# Editing a nanobody against an Acinetobacter DUF2218 domain-containing protein

The target, a DUF2218 domain-containing protein from Acinetobacter: MNKISELRIDTVNAEKIIKKLTNHWRHKMAIEQYNDTFKIPFSKEINVFLTAYPDHLAAKVESENHEQLIETENVVLSHLNRMAQQEFAATWIRLES

The starting nanobody binder, numbered sequentially rather than by an antibody scheme: QVQLVESGGGSVQAGGSLRLSCAASGSTSSIYLMGWFRQAPGKEREGVAALILGNGNTYYANSVKGRFTVSLDNAKNTVYLQMNSLKPEDTALYYCAAGDDGIGLFFIQKFYDYWGQGTQVTVSA

Structure prediction before any mutation:
Amino acid sequence: MNKISELRIDTVNAEKIIKKLTNHWRHKMAIEQYNDTFKIPFSKEINVFLTAYPDHLAAKVESENHEQLIETENVVLSHLNRMAQQEFAATWIRLES
Amino acid sequence: QVQLVESGGGSVQAGGSLRLSCAASGSTSSIYLMGWFRQAPGKEREGVAALILGNGNTYYANSVKGRFTVSLDNAKNTVYLQMNSLKPEDTALYYCAAGDDGIGLFFIQKFYDYWGQGTQVTVSA
Repeated sequence: MNKISELRIDTVNAEKIIKKLTNHWRHKMAIEQYNDTFKIPFSKEINVFLTAYPDHLAAKVESENHEQLIETENVVLSHLNRMAQQEFAATWIRLES
Repeated sequence: QVQLVESGGGSVQAGGSLRLSCAASGSTSSIYLMGWFRQAPGKEREGVAALILGNGNTYYANSVKGRFTVSLDNAKNTVYLQMNSLKPEDTALYYCAAGDDGIGLFFIQKFYDYWGQGTQVTVSA
């Protein structure tokens, strides 16, 4: 059963941030792009999706269990902060499925 | 480029102990994550233990918790795996691995860019 978490970061720099992050990870995994959405497949069980909008960055984590979800949320947000060189105050919203 | 060299493997009877070492050399300032993986014949490679170098957090597979301890000697760029209370099921080729980023939990192999050649551990009943 997949667990899903979503994050919204208000920023006009979503495209730059996502490009920096995908460049950082591209040597580790095959990152796929569909329009403005990037799929980052951490594993068969864990996928991260990043989408650029003009006024925000949308992130989604899908995983098979709750512990994976939480750890992946922390990794994604910490890296988004690092790529943007600021601490975003955004909070993950876990979806019931 | 990072090179990893494992040592300390060998044969031991069940209940015994071994200490594996993994010496890192090359561009080691970029290493963020180090871990130990193992592969028994006919099985997939699985995670055993991992360590985040910056904060010292450690992670263990459930099958080894309480028996194995991963540690770091920063001065020598060397990671150790202390293996106690060894069981025949621990018999495997043990690999050291390192990456410049990632998650220690769940041992996601895609985060490990560099791998050693492996050192054999054999545990007899």

All structures and outcomes here come from computational prediction, not from an assay.

## CDR1 and the stretch of CDR3 facing target V75

Q: Is the S30I/I103V candidate predicted to bind the target better than the starting design?

A: Yes, it is a predicted improvement, and both edits carry forward. Binder position 30, in CDR1, has no stable target contact before or after. In CDR3, I103 rests against target F42, T72 and V75, while the shorter valine keeps only V75. Binder D100 also gains a hydrogen bond to target H27. That bond may help, but neither edit can be credited alone.

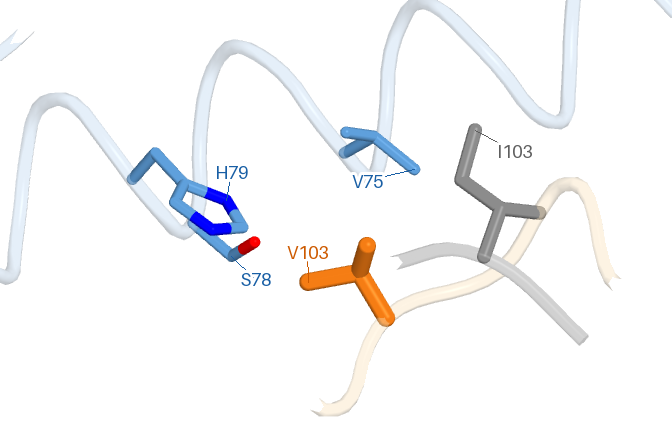
Binder edit I103V near target V75, S78 and H79, with the old side chain gray, the new one orange and target residues blue. In every panel, a dashed line is a polar contact in that particular model; only those that persist from model to model count as bonds in the text.

Q: Relative to the best design so far, would G104I be expected to raise or lower binding?

A: Lower it, most likely, so the edit is dropped. Binder G104, in CDR3, only grazes target E71 and V75, and with isoleucine the complex cannot be modelled reliably. A branched side chain restricts the backbone more than glycine does, which may be awkward in this particular version of the binder.

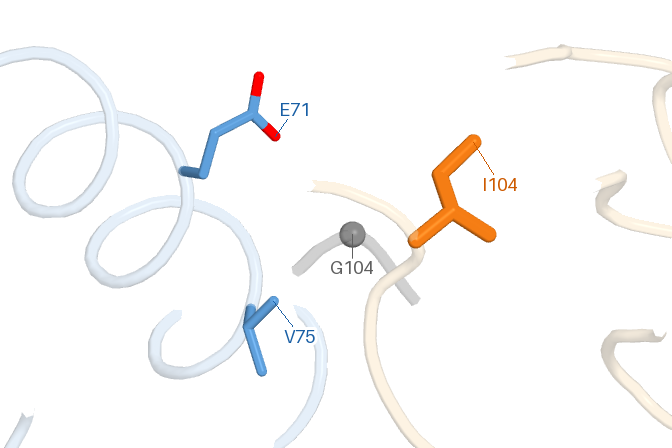
Binder edit G104I, overlaid on the earlier pose, beside target E71 and V75.

Q: Is predicted binding worse or better with Y32S?

A: Better, and the edit is kept. Neither tyrosine nor serine at this CDR1 position makes lasting contact with the target. Elsewhere, binder D100 loses its hydrogen bond to target H27, binder V103 leaves target V75, and binder F111 loses its backbone hydrogen bond to target K28. These losses do not explain the gain.

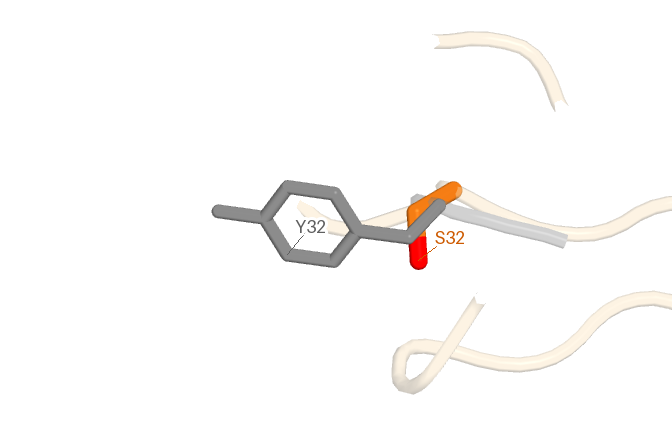
Binder edit Y32S, with no target residue close enough to draw.

Q: Is L105N a predicted improvement over the best design so far?

A: No, it is a large step backward in the prediction, and leucine stays. Binder L105, in CDR3, lies against target F42 and V75, both nonpolar. With asparagine, no dependable binding arrangement emerges. A polar amide is probably a poor partner for this greasy surface, which offers little to replace its hydrogen bonds to water.

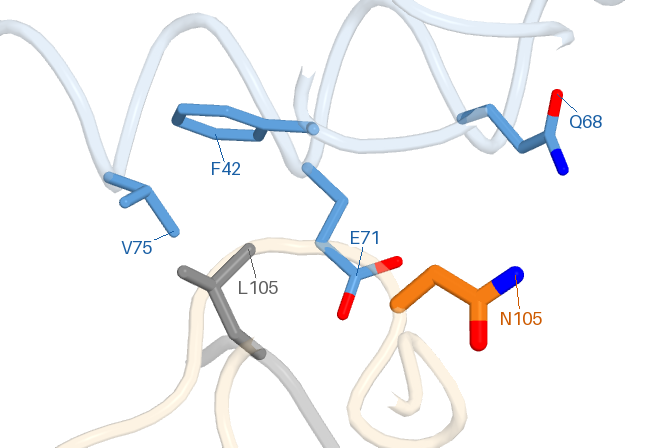
Binder edit L105N, overlaid on the earlier pose, with target F42, Q68, E71 and V75.

## The region around target K28 and the binder's supporting loops

Q: Would D100W/K110H be expected to raise or lower binding relative to the best design so far?

A: Lower it sharply, most likely, so neither edit is kept. In the binder's CDR3, D100 forms a salt bridge with target K28, while K110 hydrogen-bonds to the backbone of target P41 and leans on target F42. The candidate cannot be placed with confidence. Tryptophan removes a negative charge and histidine lacks lysine's reach, so either or both could be responsible.

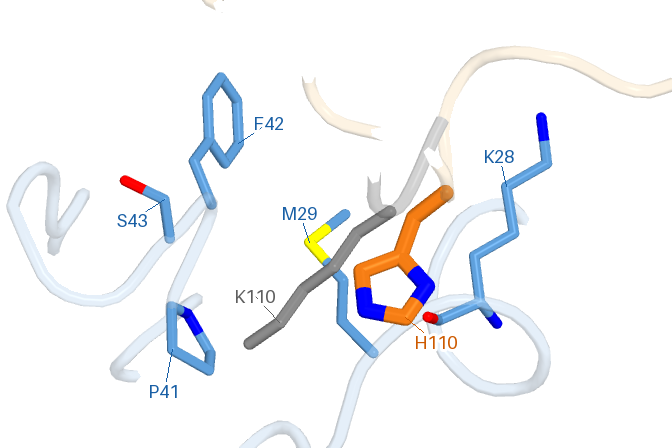
Binder edit K110H with target K28, M29, P41, F42 and S43.

Q: Is modelled binding worse or better with T28I/G104I?

A: Better, and both edits carry forward. Binder position 28, in CDR1, has no consistent target contact either way. Binder G104 brushes target E71 and V75, whereas I104 settles against nothing on the target. The gains lie elsewhere: binder D100 hydrogen-bonds to target H27 again, and binder V103 and F106 meet target V75 and Q68, respectively.

G104I alone lowered predicted binding earlier, but it now has S32 and I28 alongside it. Its effect may depend on the rest of the binder, or T28I may outweigh its cost.

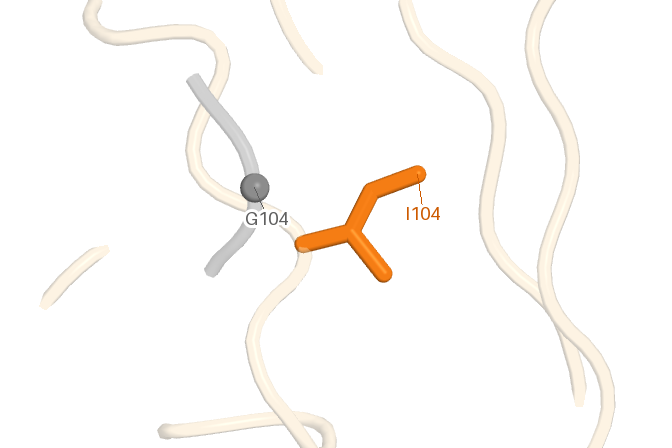
Binder edit G104I, with the old binder overlaid on the new pose and no target residue near enough to show.

Q: Does F111H improve on the best design so far in predicted binding?

A: No, it is a major setback, and phenylalanine remains. Binder F111, in CDR3, nestles among target W25, K28, M29 and F42. The histidine candidate gives no trustworthy model of the complex. Its smaller, more polar ring probably suits this largely hydrophobic site poorly.

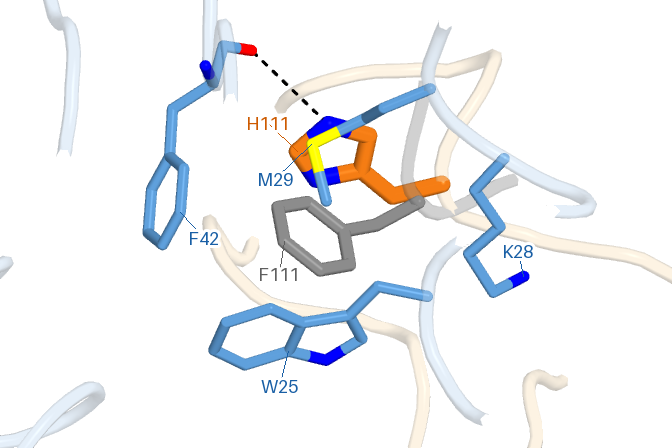
Binder edit F111H among target W25, K28, M29 and F42.

Q: Relative to the best design so far, should G99A raise or lower predicted binding?

A: Lower it greatly, most likely, so glycine stays. Neither residue at this CDR3 position holds a contact with the target. Even so, binder D100 loses its hydrogen bond to target H27, and binder V103 and F106 part from target V75 and Q68. The added methyl group may change the shape of the loop, though this is only an inference.

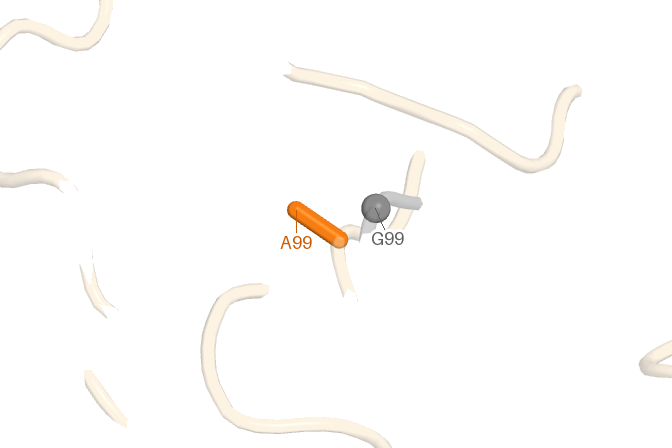
Binder edit G99A, with no target residue within drawing range.

Q: Is binding expected to be worse or better with D113G?

A: Much worse, and the edit is discarded. Binder D113, in CDR3, forms a salt bridge with target K28, the lysine that binder D100 also engages. With glycine, the binder's placement becomes uncertain. Losing the charge pair is a plausible cause, and a more flexible backbone may add to the cost.

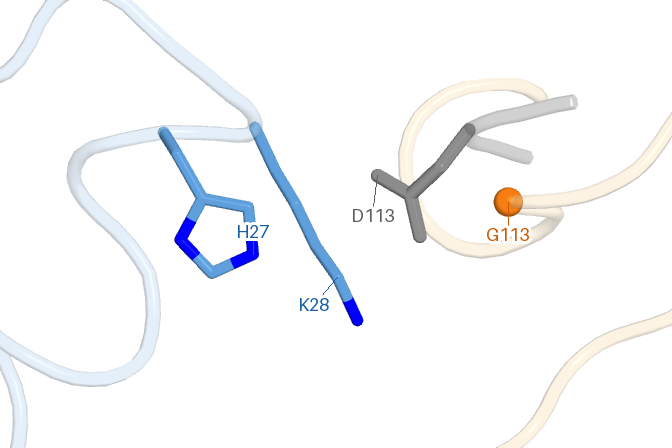
Binder edit D113G beside target H27 and K28.

## The nonpolar surface around target F42 and V75

Q: Is the V103A/L105A candidate predicted to improve on the best design so far?

A: No, it is a predicted step backward and is set aside. Before the edits, binder V103 sits against target V75, and binder L105 against target F42, E71 and V75. Afterward, A103 only skims target V75, S78 and H79, and A105 hardly reaches V75. Binder I108 picks up target I46, but binder D100 and F106 lose target H27 and Q68. The alanines probably cover too little of the nonpolar surface, though their shares cannot be separated.

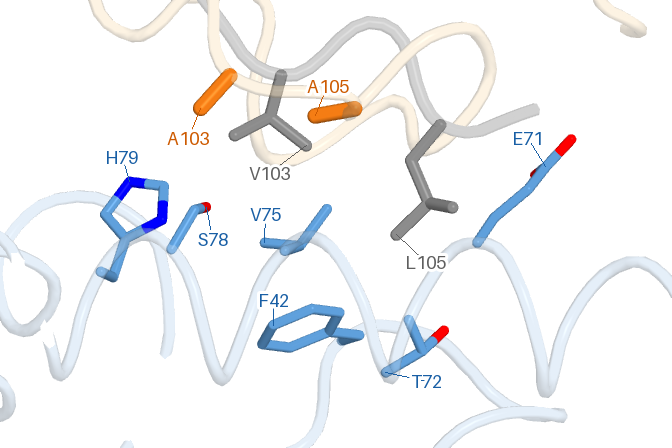
Binder edits V103A/L105A with target F42, E71, T72, V75, S78 and H79.

Q: Compared with the best design so far, would F111M be expected to raise or lower binding?

A: Lower it substantially, most likely, so F111 is retained. The binder's phenylalanine touches target W25, K28, M29 and F42. Methionine keeps K28 and F42 and adds a backbone hydrogen bond to K28, but gives up W25 and M29. Being hydrophobic seems insufficient here, perhaps because a thin, flexible chain cannot fill the space as a flat ring does.

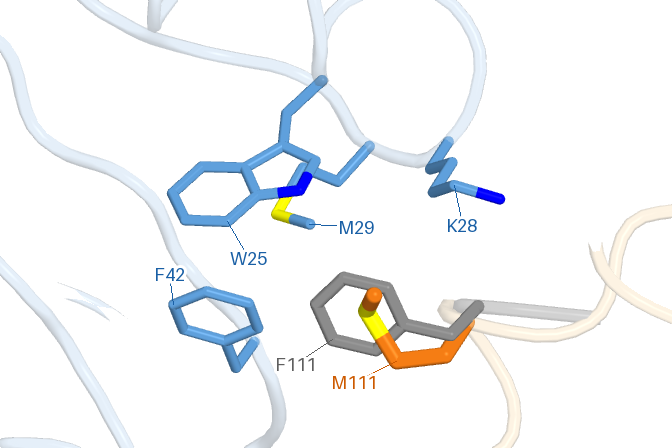
Binder edit F111M with target W25, K28, M29 and F42.

Q: Is computed binding worse or better with L105Y/I108T?

A: Far worse, and neither edit carries forward. Binder L105 contacts target F42, E71 and V75, and binder I108, also in CDR3, presses on the same F42. The candidate has no reliable bound structure. Tyrosine may be too bulky and threonine too small and polar, but the pair does not reveal which matters more.

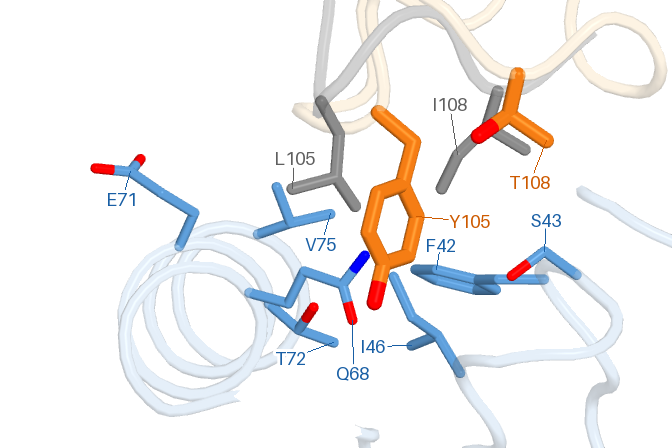
Binder edits L105Y/I108T, overlaid on the earlier pose, near target F42, I46, E71 and V75.

Q: Is V103I/F111Y an improvement in predicted binding over the best design so far?

A: No, it is a long step backward, and both edits are dropped. Binder V103 touches target V75, and binder F111 occupies the site formed by target W25, K28, M29 and F42. The candidate's contacts are too uncertain to read. Isoleucine at 103 was accommodated in the starting design, so suspicion falls on tyrosine's added hydroxyl, but that edit is not tested alone.

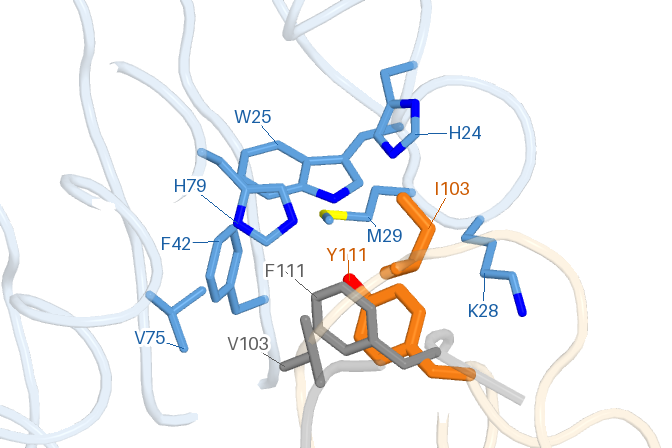
Binder edits V103I/F111Y with target H24, W25, K28, M29, F42, V75 and H79.

## The helix bearing target E71 and the surface beside it

Q: Relative to the best design so far, would F107Y be expected to raise or lower binding?

A: Raise it greatly, most likely, and the edit carries forward. Binder F107, in CDR3, has no persistent target contact. Tyrosine lies against target Q68 and hydrogen-bonds to target E71. Binder I104 also comes to rest on E71, while binder F106 loses Q68 and E71 and binder F111 no longer packs against target K28. The hydroxyl is the only chemical addition, and it plausibly anchors the ring on this polar part of the helix.

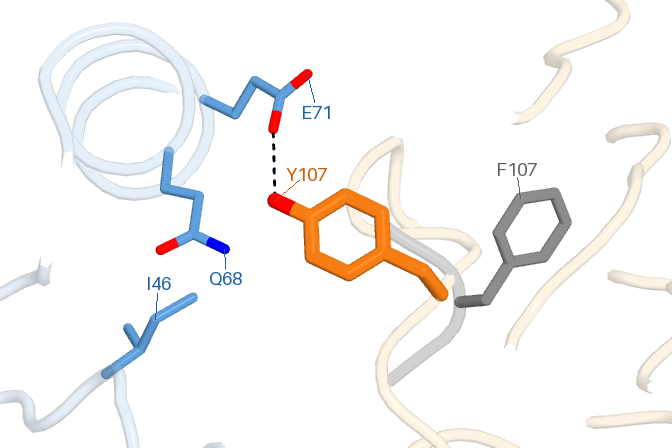
Binder edit F107Y near target I46, Q68 and E71.

Q: Is predicted binding worse or better with L105F?

A: Much worse, so leucine stays. Both binder side chains reach target F42, E71, T72 and V75, but binder I104 loses its contact with target E71. The larger, rigid ring may fit less snugly and nudge its neighbor away. Touching the same residues does not guarantee an equally good fit.

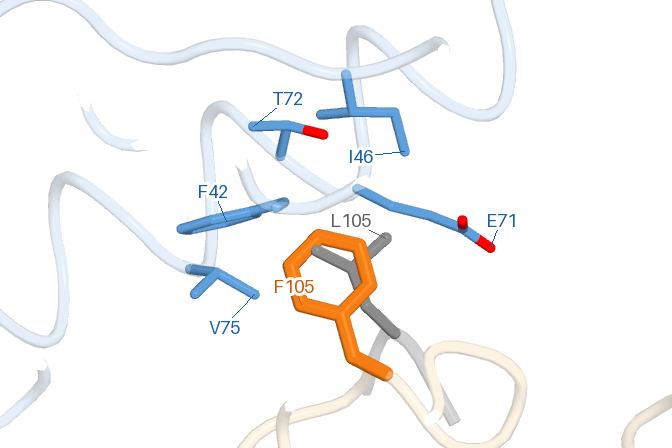
Binder edit L105F with target F42, I46, E71, T72 and V75.

Q: Is the I52R/F111M candidate expected to bind better than the best design so far?

A: No, it is predicted to fall far behind and is not kept. Binder I52, in CDR2, has no regular contact with the target. Binder F111 rests on target W25, M29 and F42 and makes a backbone hydrogen bond to target K28. No convincing complex emerges after the edits. F111M was very costly by itself and may be enough to explain this result, leaving the effect of I52R unknown.

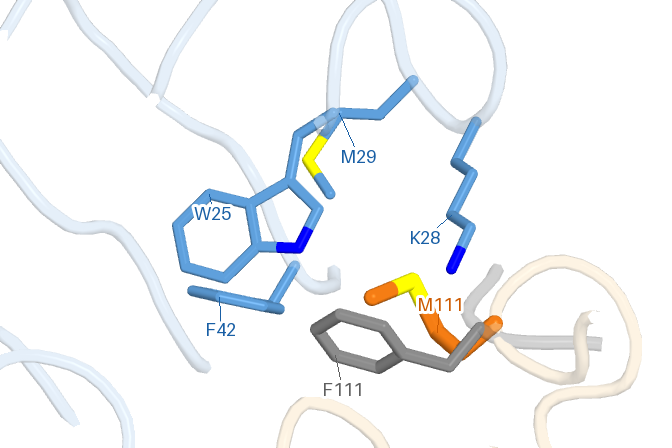
Binder edit F111M beside target W25, K28, M29 and F42.

Q: Would L105M/Y107F be expected to raise or lower binding against the best design so far?

A: Lower it by a wide margin, most likely, so both edits are rejected. At binder position 105, methionine keeps leucine's contacts with target E71, T72 and V75 but misses F42. At 107, phenylalanine loses both the contact with target Q68 and the hydrogen bond to target E71. Undoing the favorable F107Y edit probably hurts, and L105M may contribute too.

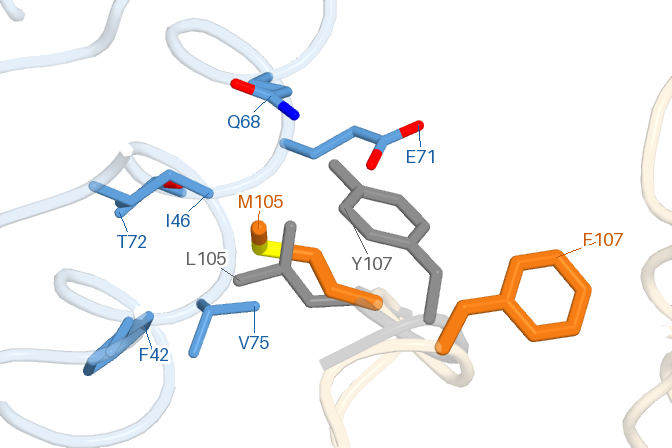
Binder edits L105M/Y107F with target F42, I46, Q68, E71, T72 and V75.

## The polar cluster around target H79 and R82

Q: Is modelled binding worse or better with D101Q?

A: Far worse, and aspartate is retained. Binder D101, in CDR3, hydrogen-bonds to target H24, W25 and H79, sits against both histidines, and forms a salt bridge with target R82. Glutamine still bonds to H24 and W25, adds a bond to the H24 backbone, and touches H24 and K28, but it loses H79 and R82. Binder F111 also regains its packing against target K28. A longer, neutral amide apparently cannot replace a compact negative charge in this cluster.

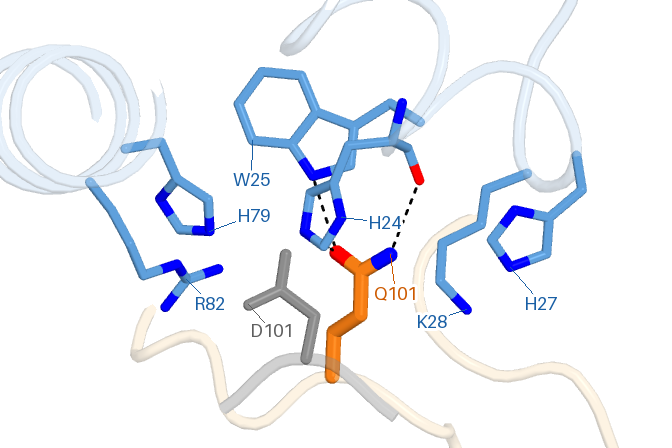
Binder edit D101Q among target H24, W25, H27, K28, H79 and R82.

## The whole interface

The best design overall carries T28I/S30I/Y32S/I103V/G104I/F107Y. It is predicted to bind far better than the starting design, with a confidently modelled interface.

Its sequence: QVQLVESGGGSVQAGGSLRLSCAASGSISIISLMGWFRQAPGKEREGVAALILGNGNTYYANSVKGRFTVSLDNAKNTVYLQMNSLKPEDTALYYCAAGDDGVILFYIQKFYDYWGQGTQVTVSA

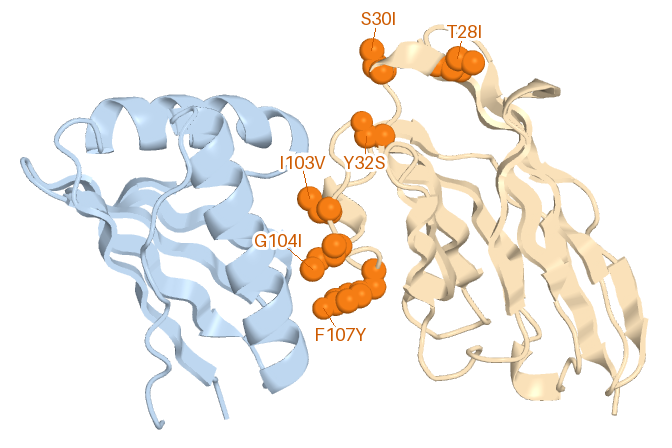
The whole final complex, with the target pale blue, the binder pale orange and the side chains that differ from the start as orange spheres.

The predictions favor a binder that engages this target through CDR3, with acidic residues facing the target's positive charges. Binder D101 pairs with target R82 and hydrogen-bonds to target H24, W25 and H79. Binder D100 and D113 share target K28, although of these two only D113 is tested alone.

On the nonpolar surface, the predictions favor particular shapes: phenylalanine at binder 111 against target W25, M29 and F42, and leucine at binder 105 against target F42 and V75. Binder V103, I108 and K110 add to this packing, but their separate importance is unresolved. At binder 107, tyrosine is favored over phenylalanine, probably because it can hydrogen-bond to target E71.

The edits to avoid, by these predictions, remove the interface's negative charges, make binder 105 polar or bulkier, or replace the phenyl ring at binder 111. Positions without direct contacts also deserve care: the predictions favor glycine over alanine at binder 99, and serine over tyrosine at binder 32.